# An antibody Fv against an Azospirillum LexA-type DNA-binding domain

The surface under the binder is mostly helical, with charged side chains interspersed among hydrophobic ones and loops at its edges. It belongs to a LexA repressor DNA-binding domain-containing protein from Azospirillum, and the binder is an antibody Fv. All structures and binding outcomes here come from computational prediction, not from measurement.

Target sequence: MAQTIRQLRARNIVLEAEVERLKAALAVKEPKRPTRAGLTPKQRLLLDFIVRYQSEHRGVSPSFDEMAHAIGLASKSGVHRLIEGLVERGALERLPNQARALQVVTGPSHGDANG

Starting Fv: VH: EVQLQESGPSLVKPSQTLSLTCSVTGDSVTSGYWSWIRKFPGNKLEYMGYIFPGGLTGYHPSLKSRISITRDTSKNQHYLQLSSVTTEDTATYYCANSYYGYWGEGTLVTVSA VL: DIVLTQSPATLSVTPGDSVSLSCRASQSVIDFLHWYQQKSHESPRLLIKYASTLQSGIPSRFSGSGSGTDFTLSINSVETEDFGMYFCQQSIGTTSTFGGGTKLEIK

Binder residues carry H: for the heavy chain or L: for the light chain, and target residues have no prefix. Numbering runs sequentially along each chain, without an antibody numbering scheme. Each variant is built on the running best, initially the starting Fv, and compared with it.

## L:p.Thr53Glu

If the binder undergoes L:p.Thr53Glu, its complex with the target is predicted to form more readily. In CDR-L2, L:Thr53 rests against Ala37 in a target loop. Glutamate keeps that contact and adds a hydrogen bond to the Ala37 backbone. Its longer reach and a negative charge near Arg36 and Arg44 plausibly help. This variant becomes the running best.

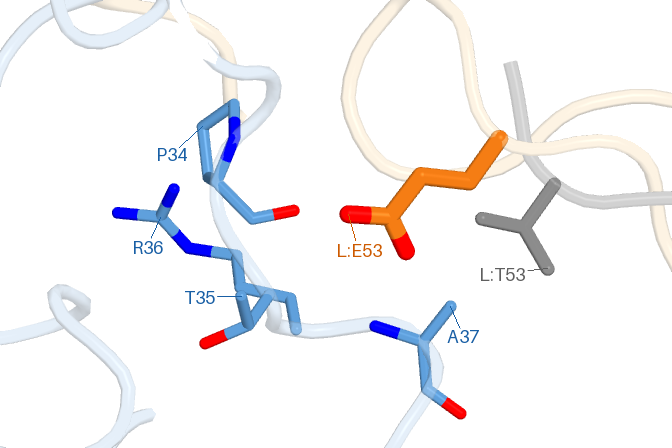
L:p.Thr53Glu beside Arg36 and Ala37, with the old side chain gray, the new one orange and target residues blue. Only one of the repeated predictions is pictured each time, with dashes for its possible hydrogen bonds; the description keeps to bonds found in a majority of the models.

## L:p.Thr94Lys

With L:p.Thr94Lys, predicted target binding is preserved. This CDR-L3 position keeps its backbone hydrogen bond to Ser55, which needs no particular side chain. Lysine lies against Glu56 without forming a salt bridge, while H:Tyr100 loses its hydrogen bond to Arg52. Threonine stays.

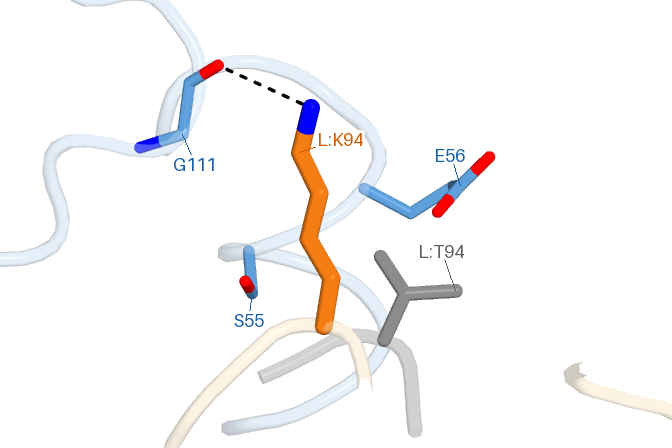
L:p.Thr94Lys with Ser55 and Glu56.

## H:p.Phe52Tyr

It seems that H:p.Phe52Tyr, when placed in the running best, is inconsequential for modelled binding. H:Phe52 in CDR-H2 sits among Leu45, Phe49, Arg52 and Ala70. Tyrosine retains the hydrophobic partners and hydrogen-bonds to Arg52 and the Phe49 backbone, but the bond from H:Tyr100 to Arg52 disappears. The polar gains and losses may cancel, and phenylalanine is kept.

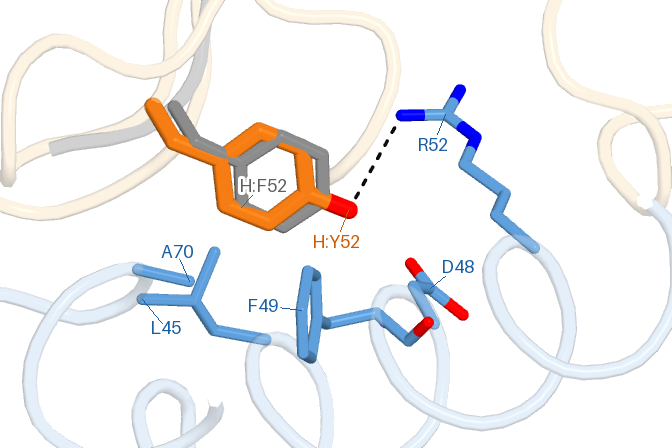
H:p.Phe52Tyr among Leu45, Phe49, Arg52 and Ala70.

## H:p.Phe52Gln

The H:p.Phe52Gln mutant is expected to bind the target far less avidly than the running best. The complex cannot be placed reliably, so there are no new contacts to interpret. A flexible polar amide is probably a poor replacement for a ring covering Leu45, Phe49 and Ala70. The variant is dropped.

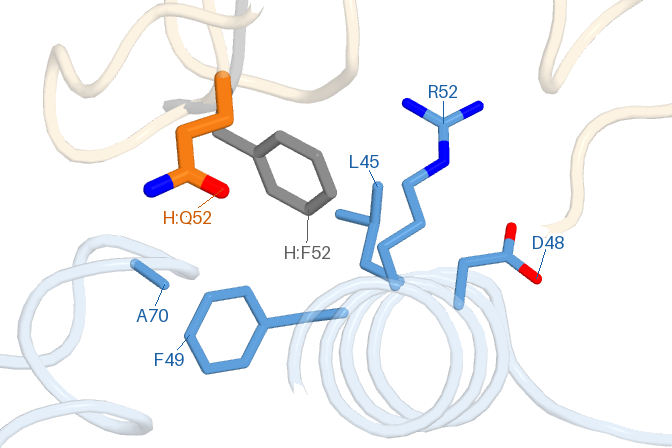
H:p.Phe52Gln with Leu45, Phe49, Arg52 and Ala70.

## L:p.Phe32Ser

The L:p.Phe32Ser substitution compromises predicted affinity for the target. L:Phe32 in CDR-L1 covers Leu47, Val51 and Val104, whereas serine only grazes Arg36 and Arg44. The binder shifts on the target, and H:Tyr100 loses its bond to Arg52. A large side chain here may help seat the light chain. The running best is unchanged.

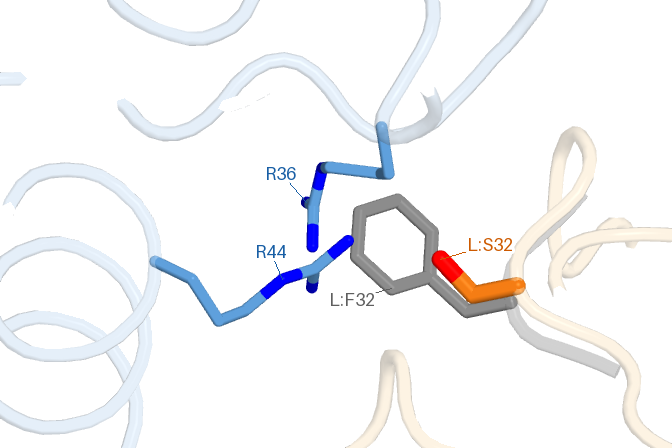
L:p.Phe32Ser near Arg36 and Arg44, with the old binder superimposed on the new pose.

## H:p.Ser98Glu/L:p.Phe32Tyr

H:p.Ser98Glu/L:p.Phe32Tyr is predicted to make the Fv a tighter binder than the running best. L:Tyr32 keeps Val51 and trades Leu47 and Val104 for packing and a hydrogen bond with Asp48. In CDR-H3, the faint contact of H:Ser98 with Asp48 becomes a faint contact of glutamate with the oppositely charged Arg52.

Elsewhere, hydrogen bonds from H:Tyr33 to Asp48 and H:Tyr100 to Arg52 vanish, as does a potentially repulsive approach of L:Lys49 to Arg44. Neither substitution is tested alone, so the gain belongs to the pair. Both are carried forward.

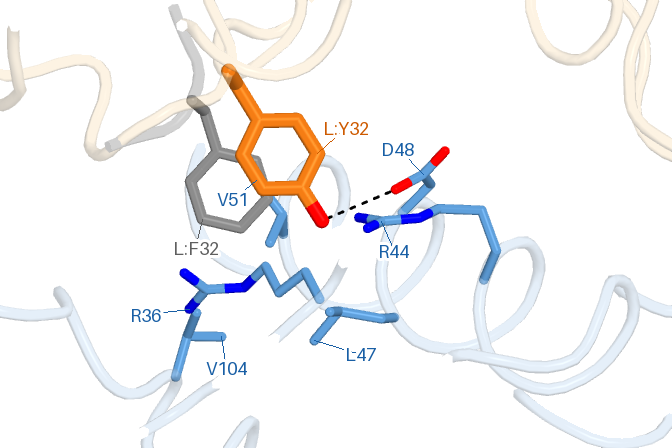
L:p.Phe32Tyr with Leu47, Asp48, Val51 and Val104.

## L:p.Tyr32Lys

If the binder undergoes L:p.Tyr32Lys, the complex is expected to form less readily. Lysine still touches Val51 and replaces the hydrogen bond to Asp48 with a salt bridge, but it also brings positive charge close to Arg44. That repulsion and the missing ring probably outweigh the new ion pair. Tyrosine stays.

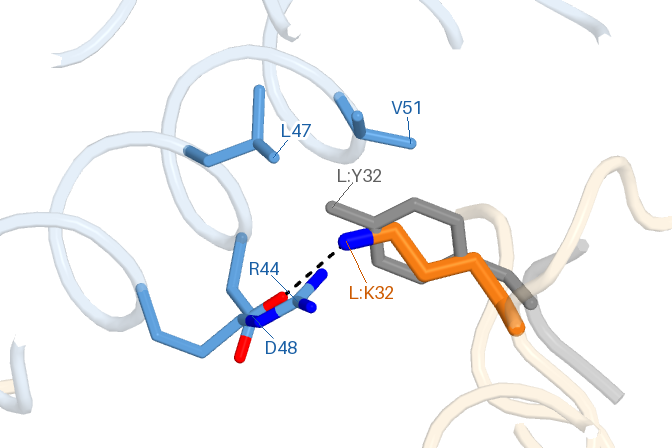
L:p.Tyr32Lys with Arg44, Asp48 and Val51.

## H:p.Gly54Ala/L:p.Tyr50Phe

In mutant H:p.Gly54Ala/L:p.Tyr50Phe, computed target binding is greatly diminished. H:Gly54 in CDR-H2 makes a main-chain hydrogen bond with the Ala70 backbone, and alanine gives this up to lean on His69. In CDR-L2, L:Phe50 keeps Arg44 and adds Arg36, but lacks the hydroxyl that bonds to Asp48. L:Tyr32 also loses its hold on Asp48. Either substitution could contribute, and neither is kept.

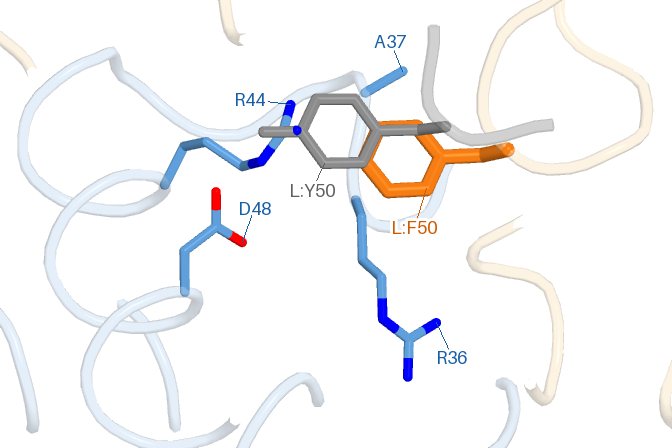
L:p.Tyr50Phe with Arg36, Arg44 and Asp48.

## H:p.Gly54Ala

On its own in the running best, H:p.Gly54Ala seems unfavorable to predicted binding. The backbone bond with Ala70 is again lost, and alanine merely brushes His69, Ala70 and Gly72. Even a methyl group may prevent the close approach or backbone shape that glycine permits. The loss is smaller than with the pair, suggesting that removing the L:Tyr50 hydroxyl adds a cost. Glycine stays.

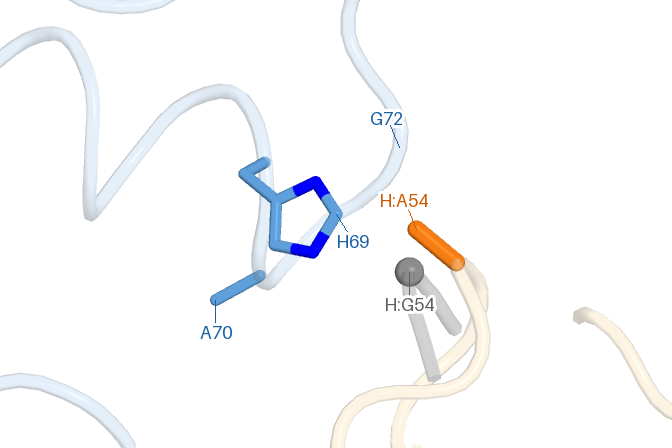
H:p.Gly54Ala beside His69, Ala70 and Gly72.

## L:p.Tyr32Val

The L:p.Tyr32Val mutant should, by prediction, bind less avidly than the running best. Valine loses Asp48 and scarcely reaches Val51 or Arg36, although L:Tyr50 gains contact with Arg36. Hydrophobicity alone appears insufficient: together with serine and lysine, this points to a preference for an aromatic ring. The variant is set aside.

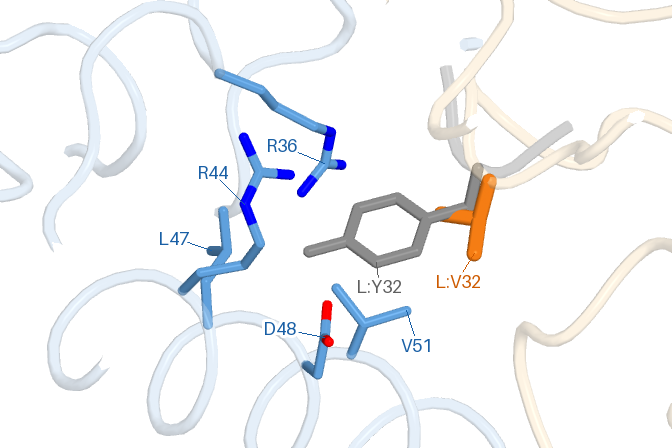
L:p.Tyr32Val with Arg36, Asp48 and Val51.

## L:p.Tyr50Arg

The L:p.Tyr50Arg substitution compromises modelled affinity. Tyrosine lies against Arg44 and hydrogen-bonds to Asp48. Arginine does neither and places its charge near Arg36 and Arg44, while L:Asp31 loses its packing against Arg36. Repulsion in this basic patch likely compounds the lost contacts. Tyrosine is retained.

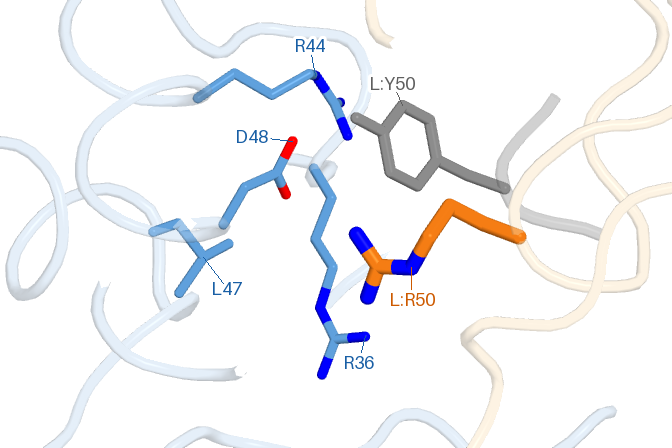
L:p.Tyr50Arg with Arg36, Arg44 and Asp48.

## H:p.Tyr99Phe

H:p.Tyr99Phe likely makes the Fv a tighter binder than the running best, as modelled. This CDR-H3 ring keeps Pro41 and Arg44 and now also meets Leu45, while H:Tyr33 regains its hydrogen bond to Asp48. Without the hydroxyl, the ring may settle more easily onto the nonpolar part of the helix. This variant becomes the running best.

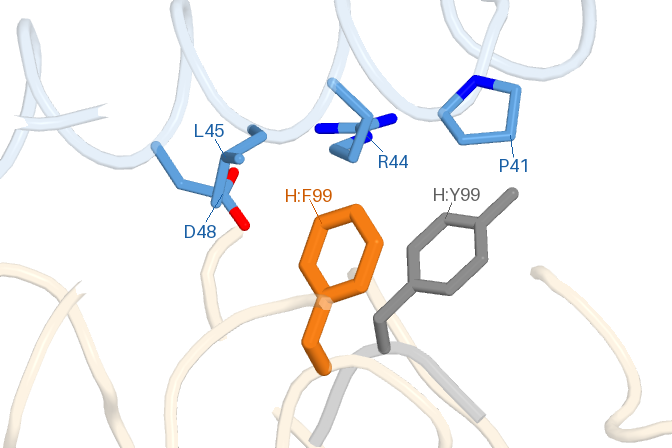
H:p.Tyr99Phe with Pro41, Arg44 and Leu45.

## L:p.Ile30Lys/L:p.Thr94His

If the binder undergoes L:p.Ile30Lys/L:p.Thr94His, the complex is predicted to form less readily. L:Lys30 in CDR-L1 touches Thr106 as isoleucine does. L:His94 stays against Glu56 but exchanges the hydrogen bond to it for backbone bonds to Arg52 and Ser55. Further in, H:Tyr33 and L:Tyr32 lose their bonds to Asp48, and H:Tyr33 leaves Leu45. These indirect losses may explain the result, though neither substitution can be singled out. Both are dropped.

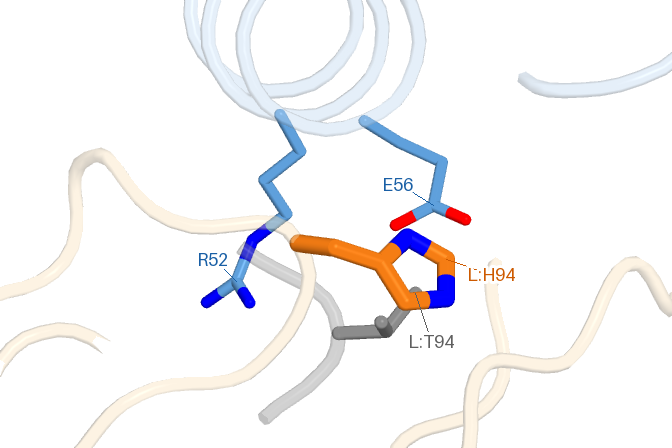
L:p.Thr94His with Arg52 and Glu56.

## H:p.Phe52Leu

With H:p.Phe52Leu, predicted target binding is diminished. Leucine keeps Phe49 and Ala70 but no longer reaches Leu45 or Arg52. H:Tyr33 disengages from Asp48, and a new backbone bond from L:Ser91 to Arg52 apparently fails to compensate. Since tyrosine is tolerated and glutamine is not, this site seems to need the breadth of a ring. Phenylalanine stays.

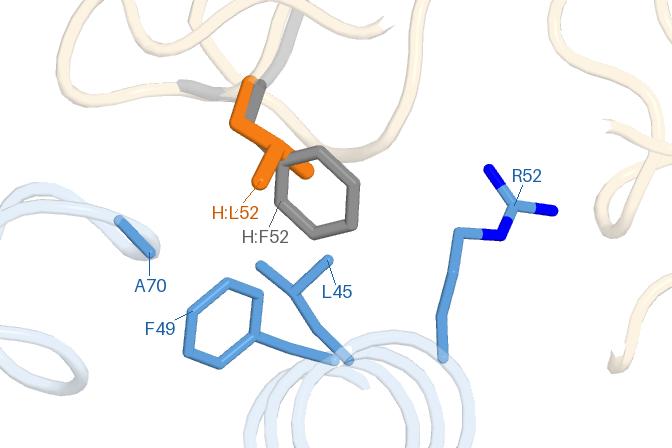
H:p.Phe52Leu among Leu45, Phe49, Arg52 and Ala70.

## H:p.Leu56Tyr

It seems that H:p.Leu56Tyr, when placed in the running best, is favorable to computed binding. Leucine at this CDR-H2 position touches only Phe49, while tyrosine spans Phe49, Tyr53 and Ala70. H:Tyr50 also gains contact with Glu56. The larger ring probably buries more of this aromatic patch. The substitution is carried forward.

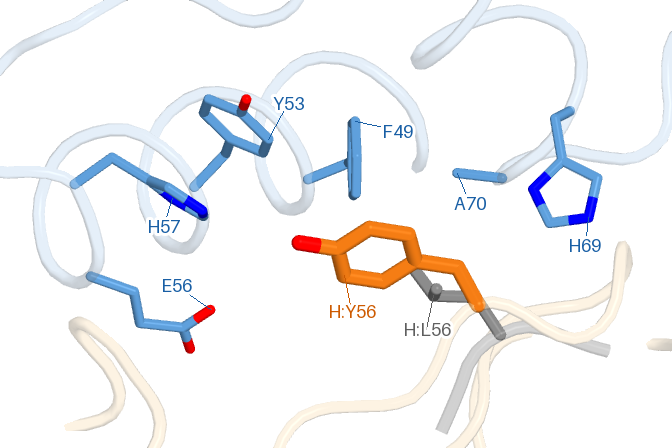
H:p.Leu56Tyr with Phe49, Tyr53 and Ala70.

## H:p.Gly54Trp

The H:p.Gly54Trp mutant is expected to bind far less avidly than the running best. Tryptophan keeps a backbone bond to His69 and spreads over His69, Gly72, Leu73 and Ala74. However, the main-chain bond with Ala70 is lost, as with alanine, and so is the bond from H:Tyr33 to Asp48. Extra contact apparently cannot replace the close backbone fit. Glycine is kept.

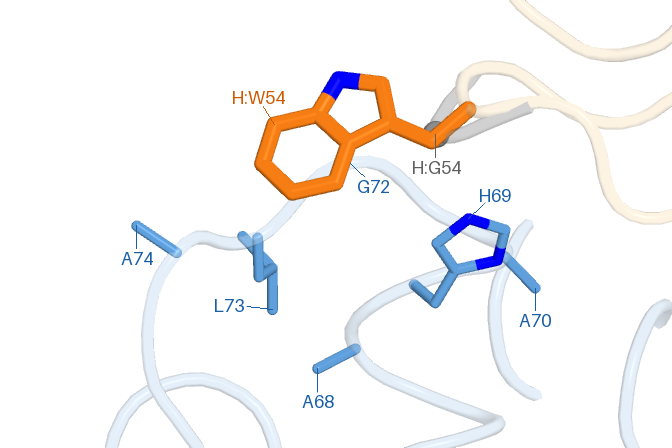
H:p.Gly54Trp with His69, Ala70, Gly72, Leu73 and Ala74.

## The final design

The overall best is H:p.Leu56Tyr/H:p.Ser98Glu/H:p.Tyr99Phe/L:p.Phe32Tyr/L:p.Thr53Glu. It is predicted to bind far better than the starting Fv, and its interface is modelled with confidence.

Final Fv: VH: EVQLQESGPSLVKPSQTLSLTCSVTGDSVTSGYWSWIRKFPGNKLEYMGYIFPGGYTGYHPSLKSRISITRDTSKNQHYLQLSSVTTEDTATYYCANEFYGYWGEGTLVTVSA VL: DIVLTQSPATLSVTPGDSVSLSCRASQSVIDYLHWYQQKSHESPRLLIKYASELQSGIPSRFSGSGSGTDFTLSINSVETEDFGMYFCQQSIGTTSTFGGGTKLEIK

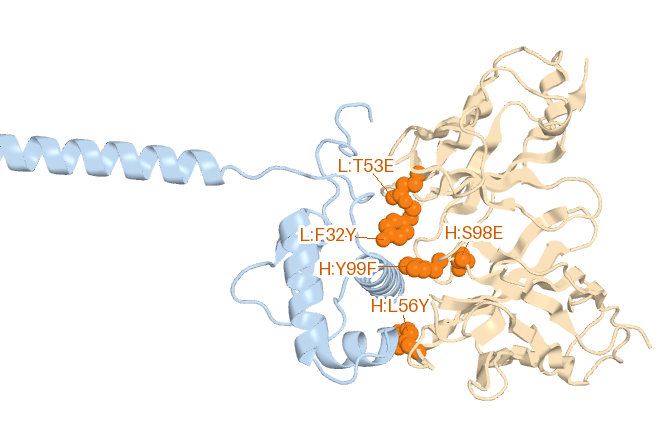
The final complex, with the target pale blue, the binder pale orange and side chains that differ from the start as orange spheres.

## What this target wants from a binder

The predictions favor aromatic rings along the target's hydrophobic surface: H:Phe99 over Pro41 and Leu45, phenylalanine or tyrosine at H:52 over Leu45 and Phe49, and H:Tyr56 over Phe49 and Tyr53. Beside these, they favor glycine at H:54, whose backbone pairs with that of Ala70.

Around Asp48 they favor tyrosine, which can pack and donate a hydrogen bond at once, as H:Tyr33, L:Tyr32 and L:Tyr50 do. Acidic side chains suit the surrounding arginines. In the final model, L:Asp31 forms a salt bridge with Arg36, L:Glu53 with Arg44 and H:Glu98 with Arg52, though only L:Glu53 is tested alone. L:94 appears less demanding, accepting lysine as well as threonine.

The predictions disfavor replacing the rings at H:52 or L:32 with nonaromatic side chains, adding bulk at H:54, placing positive charge near Arg36 and Arg44, and probably removing the hydroxyl with which L:Tyr50 reaches Asp48.